User: How does this nanobody sit on its target, the phosphocarrier protein HPr?

Target: MYSKEVIVRNKTGIHARPATMFVKMASSFTSDISIEKDGKQANCKSLINILSMGITKDCKIKISADGFDEEKAVSELVKMVEAKFGEA

Starting design: EVQLVESGGGVVQPGGSLRLSCAASGFTISDYVLYWYRQAAGIERELIASIIDDVNRNYVDSVKGRFTISRDNSENTMYLQMNSLRAEDTGLYYCAAFDVDEPSYDDVTYWGQGTLVTVSS

A model of the two together, with the target as the first chain:
Amino acid sequence: MYSKEVIVRNKTGIHARPATMFVKMASSFTSDISIEKDGKQANCKSLINILSMGITKDCKIKISADGFDEEKAVSELVKMVEAKFGEA
Amino acid sequence: EVQLVESGGGVVQPGGSLRLSCAASGFTISDYVLYWYRQAAGIERELIASIIDDVNRNYVDSVKGRFTISRDNSENTMYLQMNSLRAEDTGLYYCAAFDVDEPSYDDVTYWGQGTLVTVSS
């Protein structure tokens, strides 16, 4: 298992286009991937789960992965969040 | 002109089945994230099923195993197959679409008008 914390800084948070990008990238990895906010967890490969998390700007989140590609999965997803999903 | 038109709602007994259709016009559904929402009386609209592509389909736990979202790109139509229906499934069912290329903070770009499903004995 591999985990990293990151703060969401894009205006949209993890909704709309960012949520779709996040779920699609998570789905490209074989590891089980979860996201945690304020003790609530969701499957990163489920759009419904991600949207239900209510992740907005300035939320602190923890991305965890367990599997063969766990480090790559977490690293790429954290990089996407740090790049603010390509938003200005 | 963009439209989403739901159909297939009706009155059904507990344990029964219904198939909802959502016919899209003015856009190609294969380019969109698609949703089913439902709204029971007195509560907020609830997202119950989503489809991003032919691989990524997701459901809330309360309908998982009973409901199936699908789409037919050649008919530009999305479906919701509802099996083992329960009284708590009663409500207005809305289809919705999200244009990933639209600059928006909202999760939904287009809404349908809703079709009523009533599950009663």

Expert: The structures and binding changes described here are all predictions, not measurements. Numbering is sequential along each chain, not by an antibody scheme.

In CDR2, binder N58 lies against target S46 and I48 and hydrogen-bonds to the target's L47 backbone. Binder I52 rests on target V23, K24 and L47, while binder N56 bonds to target S27. From CDR1, Y35 meets target L47 and L51. In CDR3, F98 and V100 cover target A16, R17 and T20, Y105 reaches target K11 and T12, and D107 bonds to target H15 and the A16 backbone.

User: What does the binder substitution E102->D do?

Expert: The predicted effect is negative. E102 has no stable partner, and the shorter aspartate only grazes target R17. Elsewhere, contacts with target I48 reshuffle and binder Y105 leaves target K11, so the cost may be indirect.

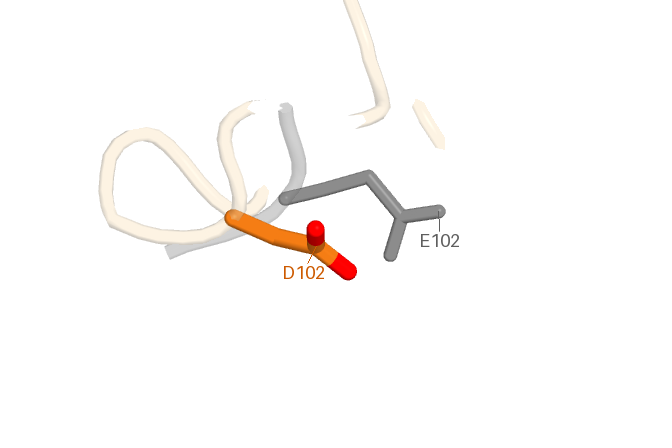
E102->D, with the old binder overlaid on the new pose; close-ups show old side chains in gray, new ones in orange and any target residues in blue. The close-ups each come from a single predicted structure, whose polar contacts are dashed; the description keeps to bonds found in a majority of the models.

User: And D106->P?

Expert: It scores below the starting design. A faint touch on target A16 disappears, as does neighbouring packing on target K11, T12 and T20. Proline restricts the backbone and may distort CDR3.

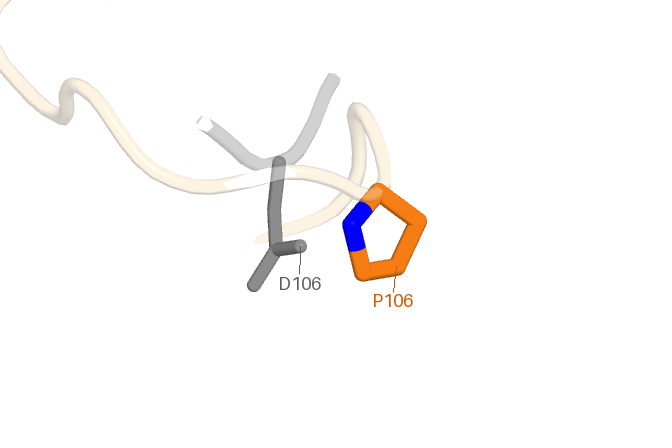
Close-up of binder D106->P.

User: What about N58->W?

Expert: The modelled interaction gets weaker. No reliable pose emerges, so the new contacts are unknown. Tryptophan is plausibly too bulky for the spot where asparagine meets the target backbone.

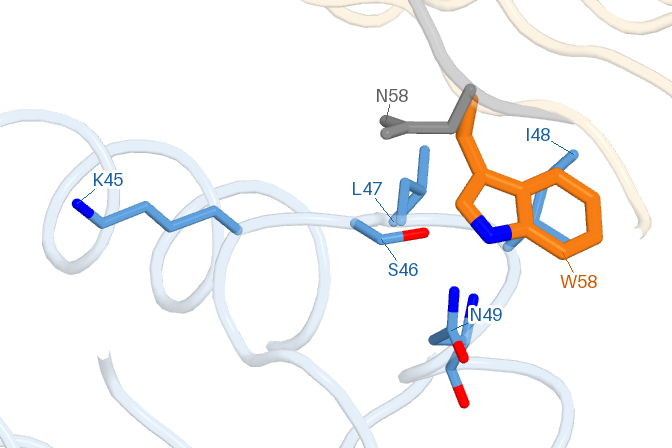
N58->W overlaid on the earlier pose, beside target K45 to N49.

User: And N58->D?

Expert: The predicted effect is positive, making this the current lead. Aspartate keeps asparagine's contacts and adds hydrogen bonds to target S46 and the I48 backbone, while binder V60 also meets target I48. Backbone NH groups at the start of a helix often welcome a carboxylate, which probably explains the gain.

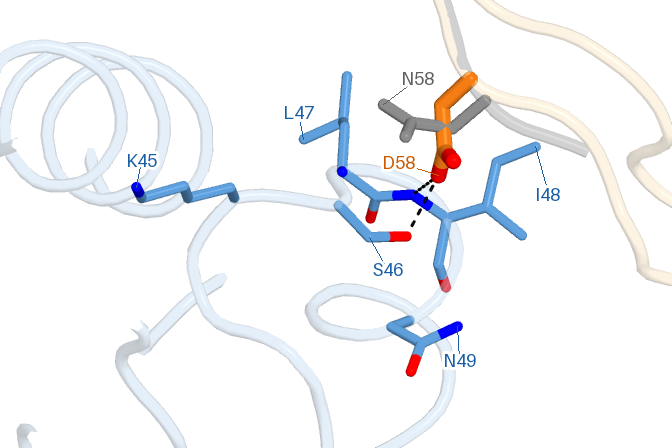
N58->D beside target K45 to N49.

User: With D58 carried forward, what does V33->Y do?

Expert: It scores far below the current lead. Valine only brushes target T20 and L47, and the tyrosine variant cannot be placed with confidence. There may be too little room for a ring.

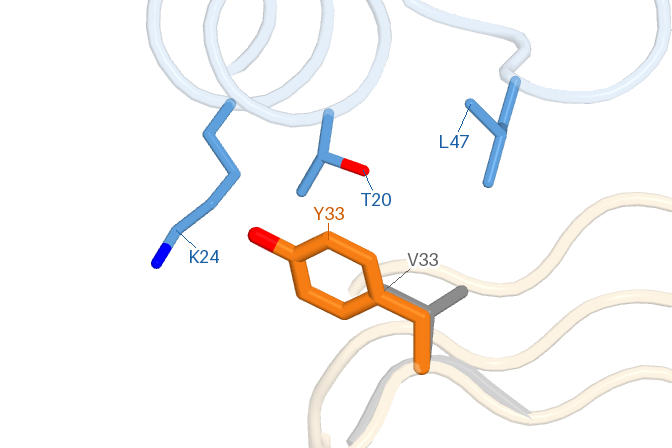
V33->Y overlaid on the earlier pose, with target T20, K24 and L47.

User: How does S50->M fare?

Expert: The modelled interaction gets much weaker. In the lead, serine lightly touches target L47 and I48; with methionine, the pose is uncertain. Those hydrophobic neighbours might seem inviting, but a long side chain may crowd them.

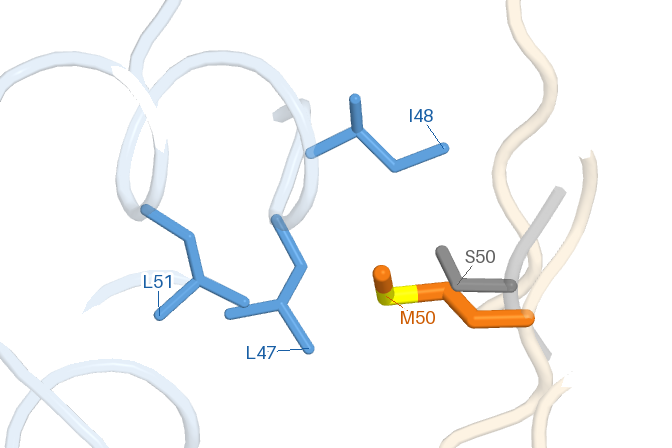
S50->M with target L47, I48 and L51.

User: What happens with Y35->W?

Expert: This round's predicted effect is negative. Tryptophan packs against target L47 and L51, which the lead's tyrosine only skims. However, binder D107 gains contact with target A16 while losing its bond to target H15 and its packing on L51. The larger ring may improve its own fit at a neighbour's expense.

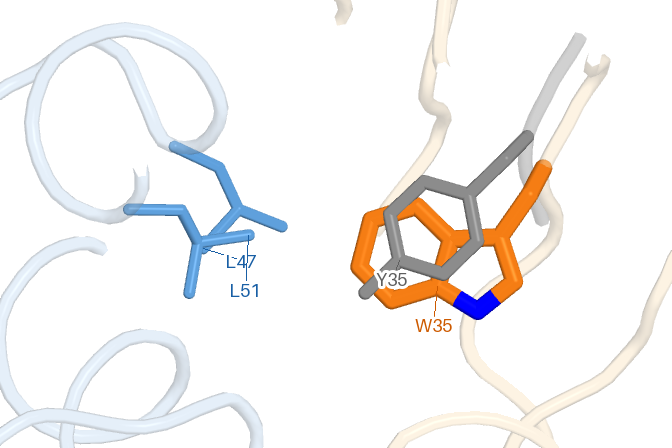
Y35->W with target L47 and L51.

User: And D58->H?

Expert: It scores far below the lead. Histidine packs on target S46, L47 and I48 and bonds to the K45 backbone, and binder D53 gains a salt bridge to target K24. Yet aspartate's bonds to target S46 and the L47 and I48 backbone vanish, suggesting that these matter more.

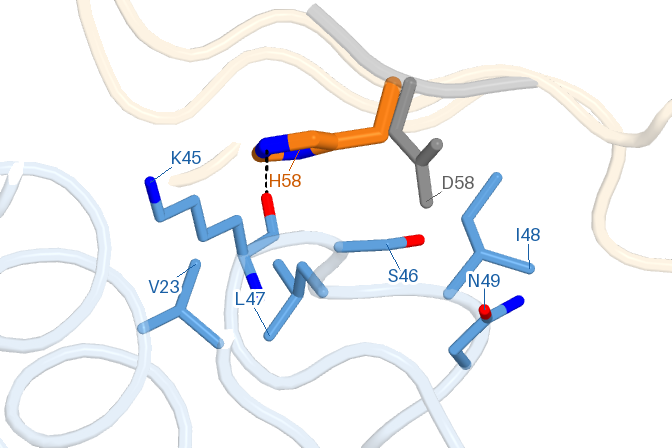
D58->H with target V23 and K45 to N49.

User: What about Y35->E?

Expert: The modelled interaction weakens. Glutamate loses tyrosine's light contact with target L47 and L51, and binder F98 comes off target R17. A charge probably suits these leucines poorly.

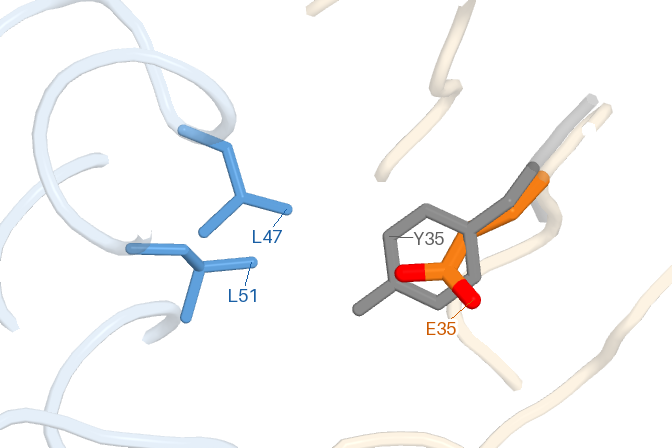
Y35->E with target L47 and L51.

User: What does I52->L do?

Expert: The modelled interaction gets stronger, and this becomes the current lead. Leucine retains target V23, K24 and L47 and also reaches T20. Binder F98 gains target T20 too, and binder D101 forms a salt bridge with target R17. The side chain's size is unchanged, so branching farther from the backbone seems to fit this helix face better.

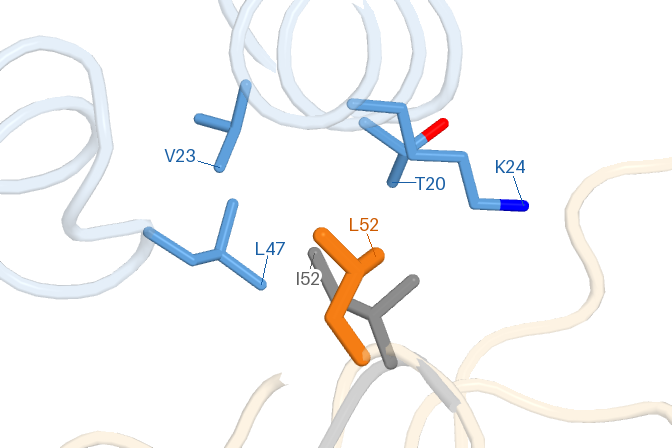
I52->L with target T20, V23, K24 and L47.

User: With L52 and D58 in the binder, how does E102->D fare?

Expert: The predicted effect is strongly negative. Aspartate again just grazes target R17, where glutamate has no lasting contact. Despite gains elsewhere, binder L52 loses target T20, binder F98 loses target A16, and binder D101 loses its salt bridge. The loop may shift, but the local contacts do not explain so large a drop.

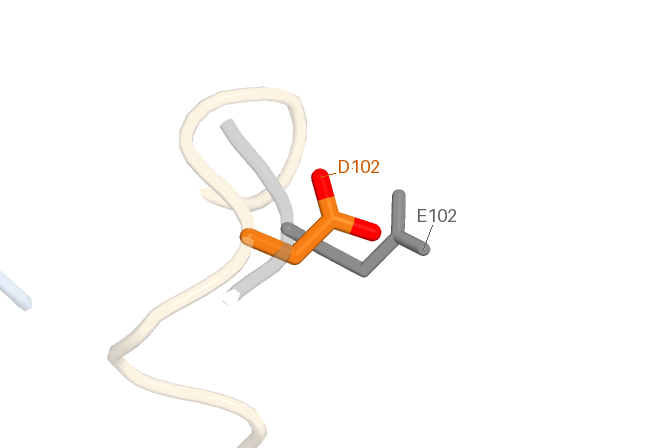
E102->D, with the old binder overlaid on the new pose.

User: And D53->Y?

Expert: It scores about level with the lead, which stays. A marginal contact with target K24 goes, while binder V55 picks up that residue. Binder D101's salt bridge also disappears, suggesting it is dispensable.

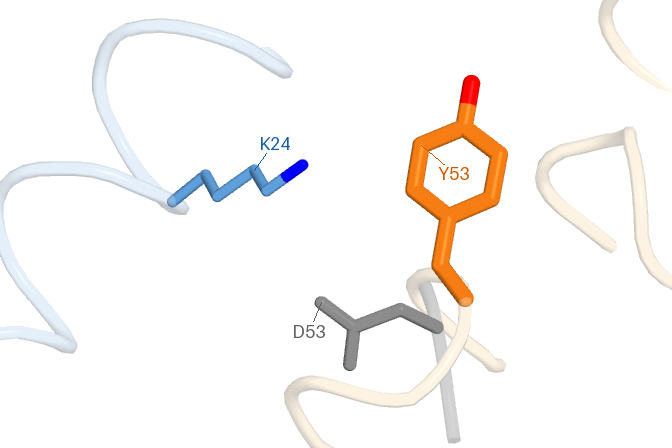
D53->Y with target K24.

User: What about Y105->R?

Expert: The predicted effect is neutral, so tyrosine remains. Arginine still lies against target K11 and T12, without tyrosine's hydrogen bond to K11. Its long side chain apparently serves about as well as the ring.

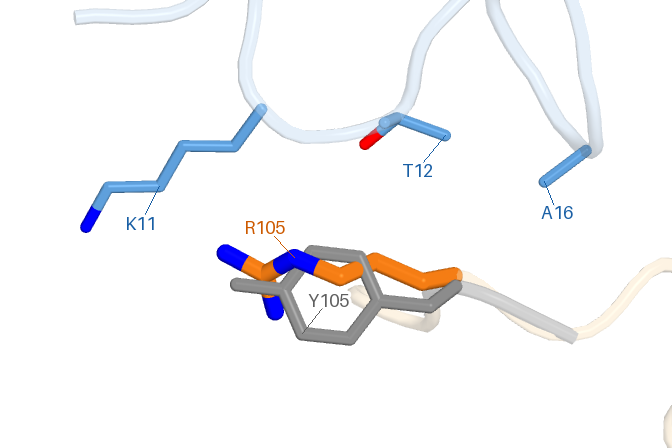
Y105->R with target K11, T12 and A16.

User: How does D106->P do on this lead?

Expert: The modelled interaction becomes far weaker. Both residues merely brush target A16, but binder F98 loses target T20, binder Y105 loses its packing on target K11, and binder D101's salt bridge breaks. As in the earlier round, altered loop shape is a plausible cause.

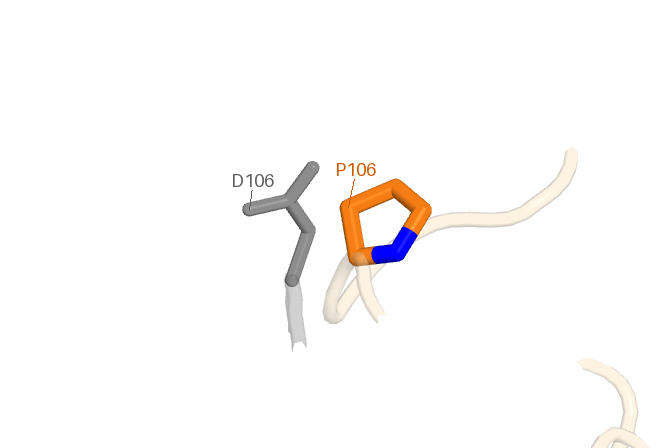
Close-up of binder D106->P.

User: And V100->P?

Expert: The modelled interaction is essentially unchanged, and valine is kept. Proline gives up packing on target T20 but preserves the backbone hydrogen bond to target R17, which may be this position's main contribution.

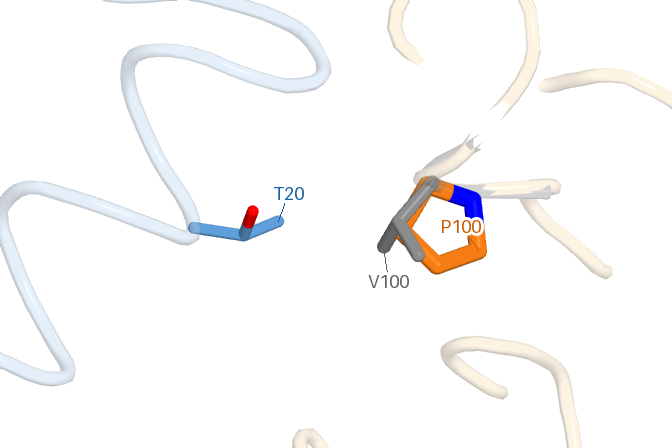
V100->P with target T20.

User: What does F98->L do?

Expert: It scores far below the lead. Phenylalanine spans target A16, R17 and T20, whereas leucine holds only R17. Binder L52 also loses target T20, and binder D107 loses its bond to the target's A16 backbone. New contacts elsewhere do not compensate, suggesting that the broad ring supports this whole patch.

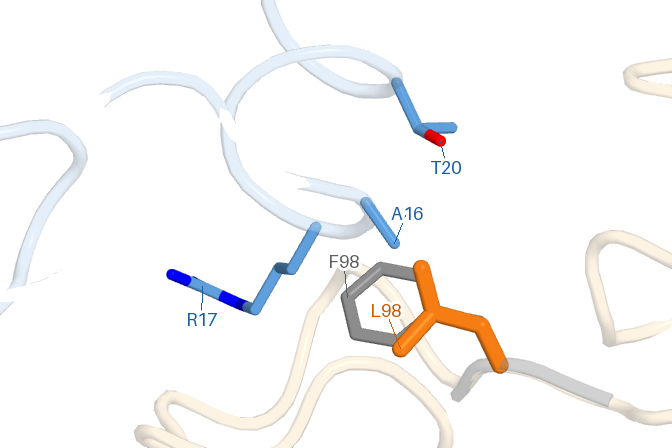
F98->L with target A16, R17 and T20, the old binder overlaid on the new pose.

User: Which design comes out best overall?

Expert: The one carrying N58->D and I52->L. It scores far above the start, with moderate confidence in its predicted interface.

Final design: EVQLVESGGGVVQPGGSLRLSCAASGFTISDYVLYWYRQAAGIERELIASILDDVNRDYVDSVKGRFTISRDNSENTMYLQMNSLRAEDTGLYYCAAFDVDEPSYDDVTYWGQGTLVTVSS

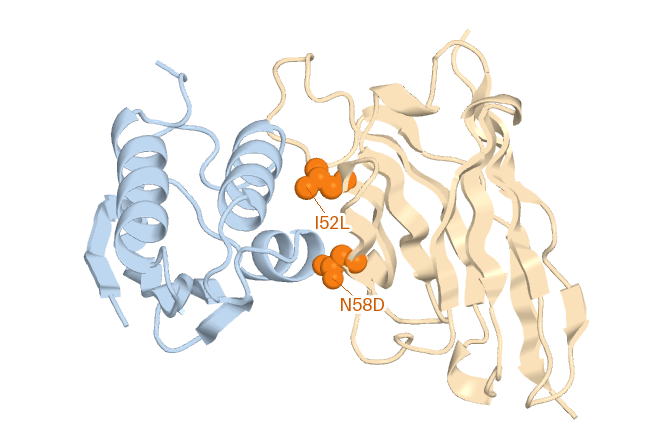
The final complex, with the target pale blue, the binder pale orange and the substituted side chains, L52 and D58, as orange spheres.

User: What does this target want from a binder?

Expert: The predictions favor aspartate at binder position 58, bonding to target S46 and the L47 and I48 backbone, and leucine at 52, against target T20, V23, K24 and L47. They favor keeping phenylalanine at 98, over target A16, R17 and T20, and tyrosine at 35, beside target L51. Binder N56 and D107 supply further hydrogen bonds, though no substitution tests them.

In the binder, tyrosine at 53, proline at 100 and arginine at 105 are tolerated without predicted gain. The predictions disfavor tryptophan or histidine at 58, tryptophan or glutamate at 35, and leucine at 98. They also argue against added bulk at 33 and 50, aspartate at 102 and proline at 106, even though those binder positions have little contact with the target.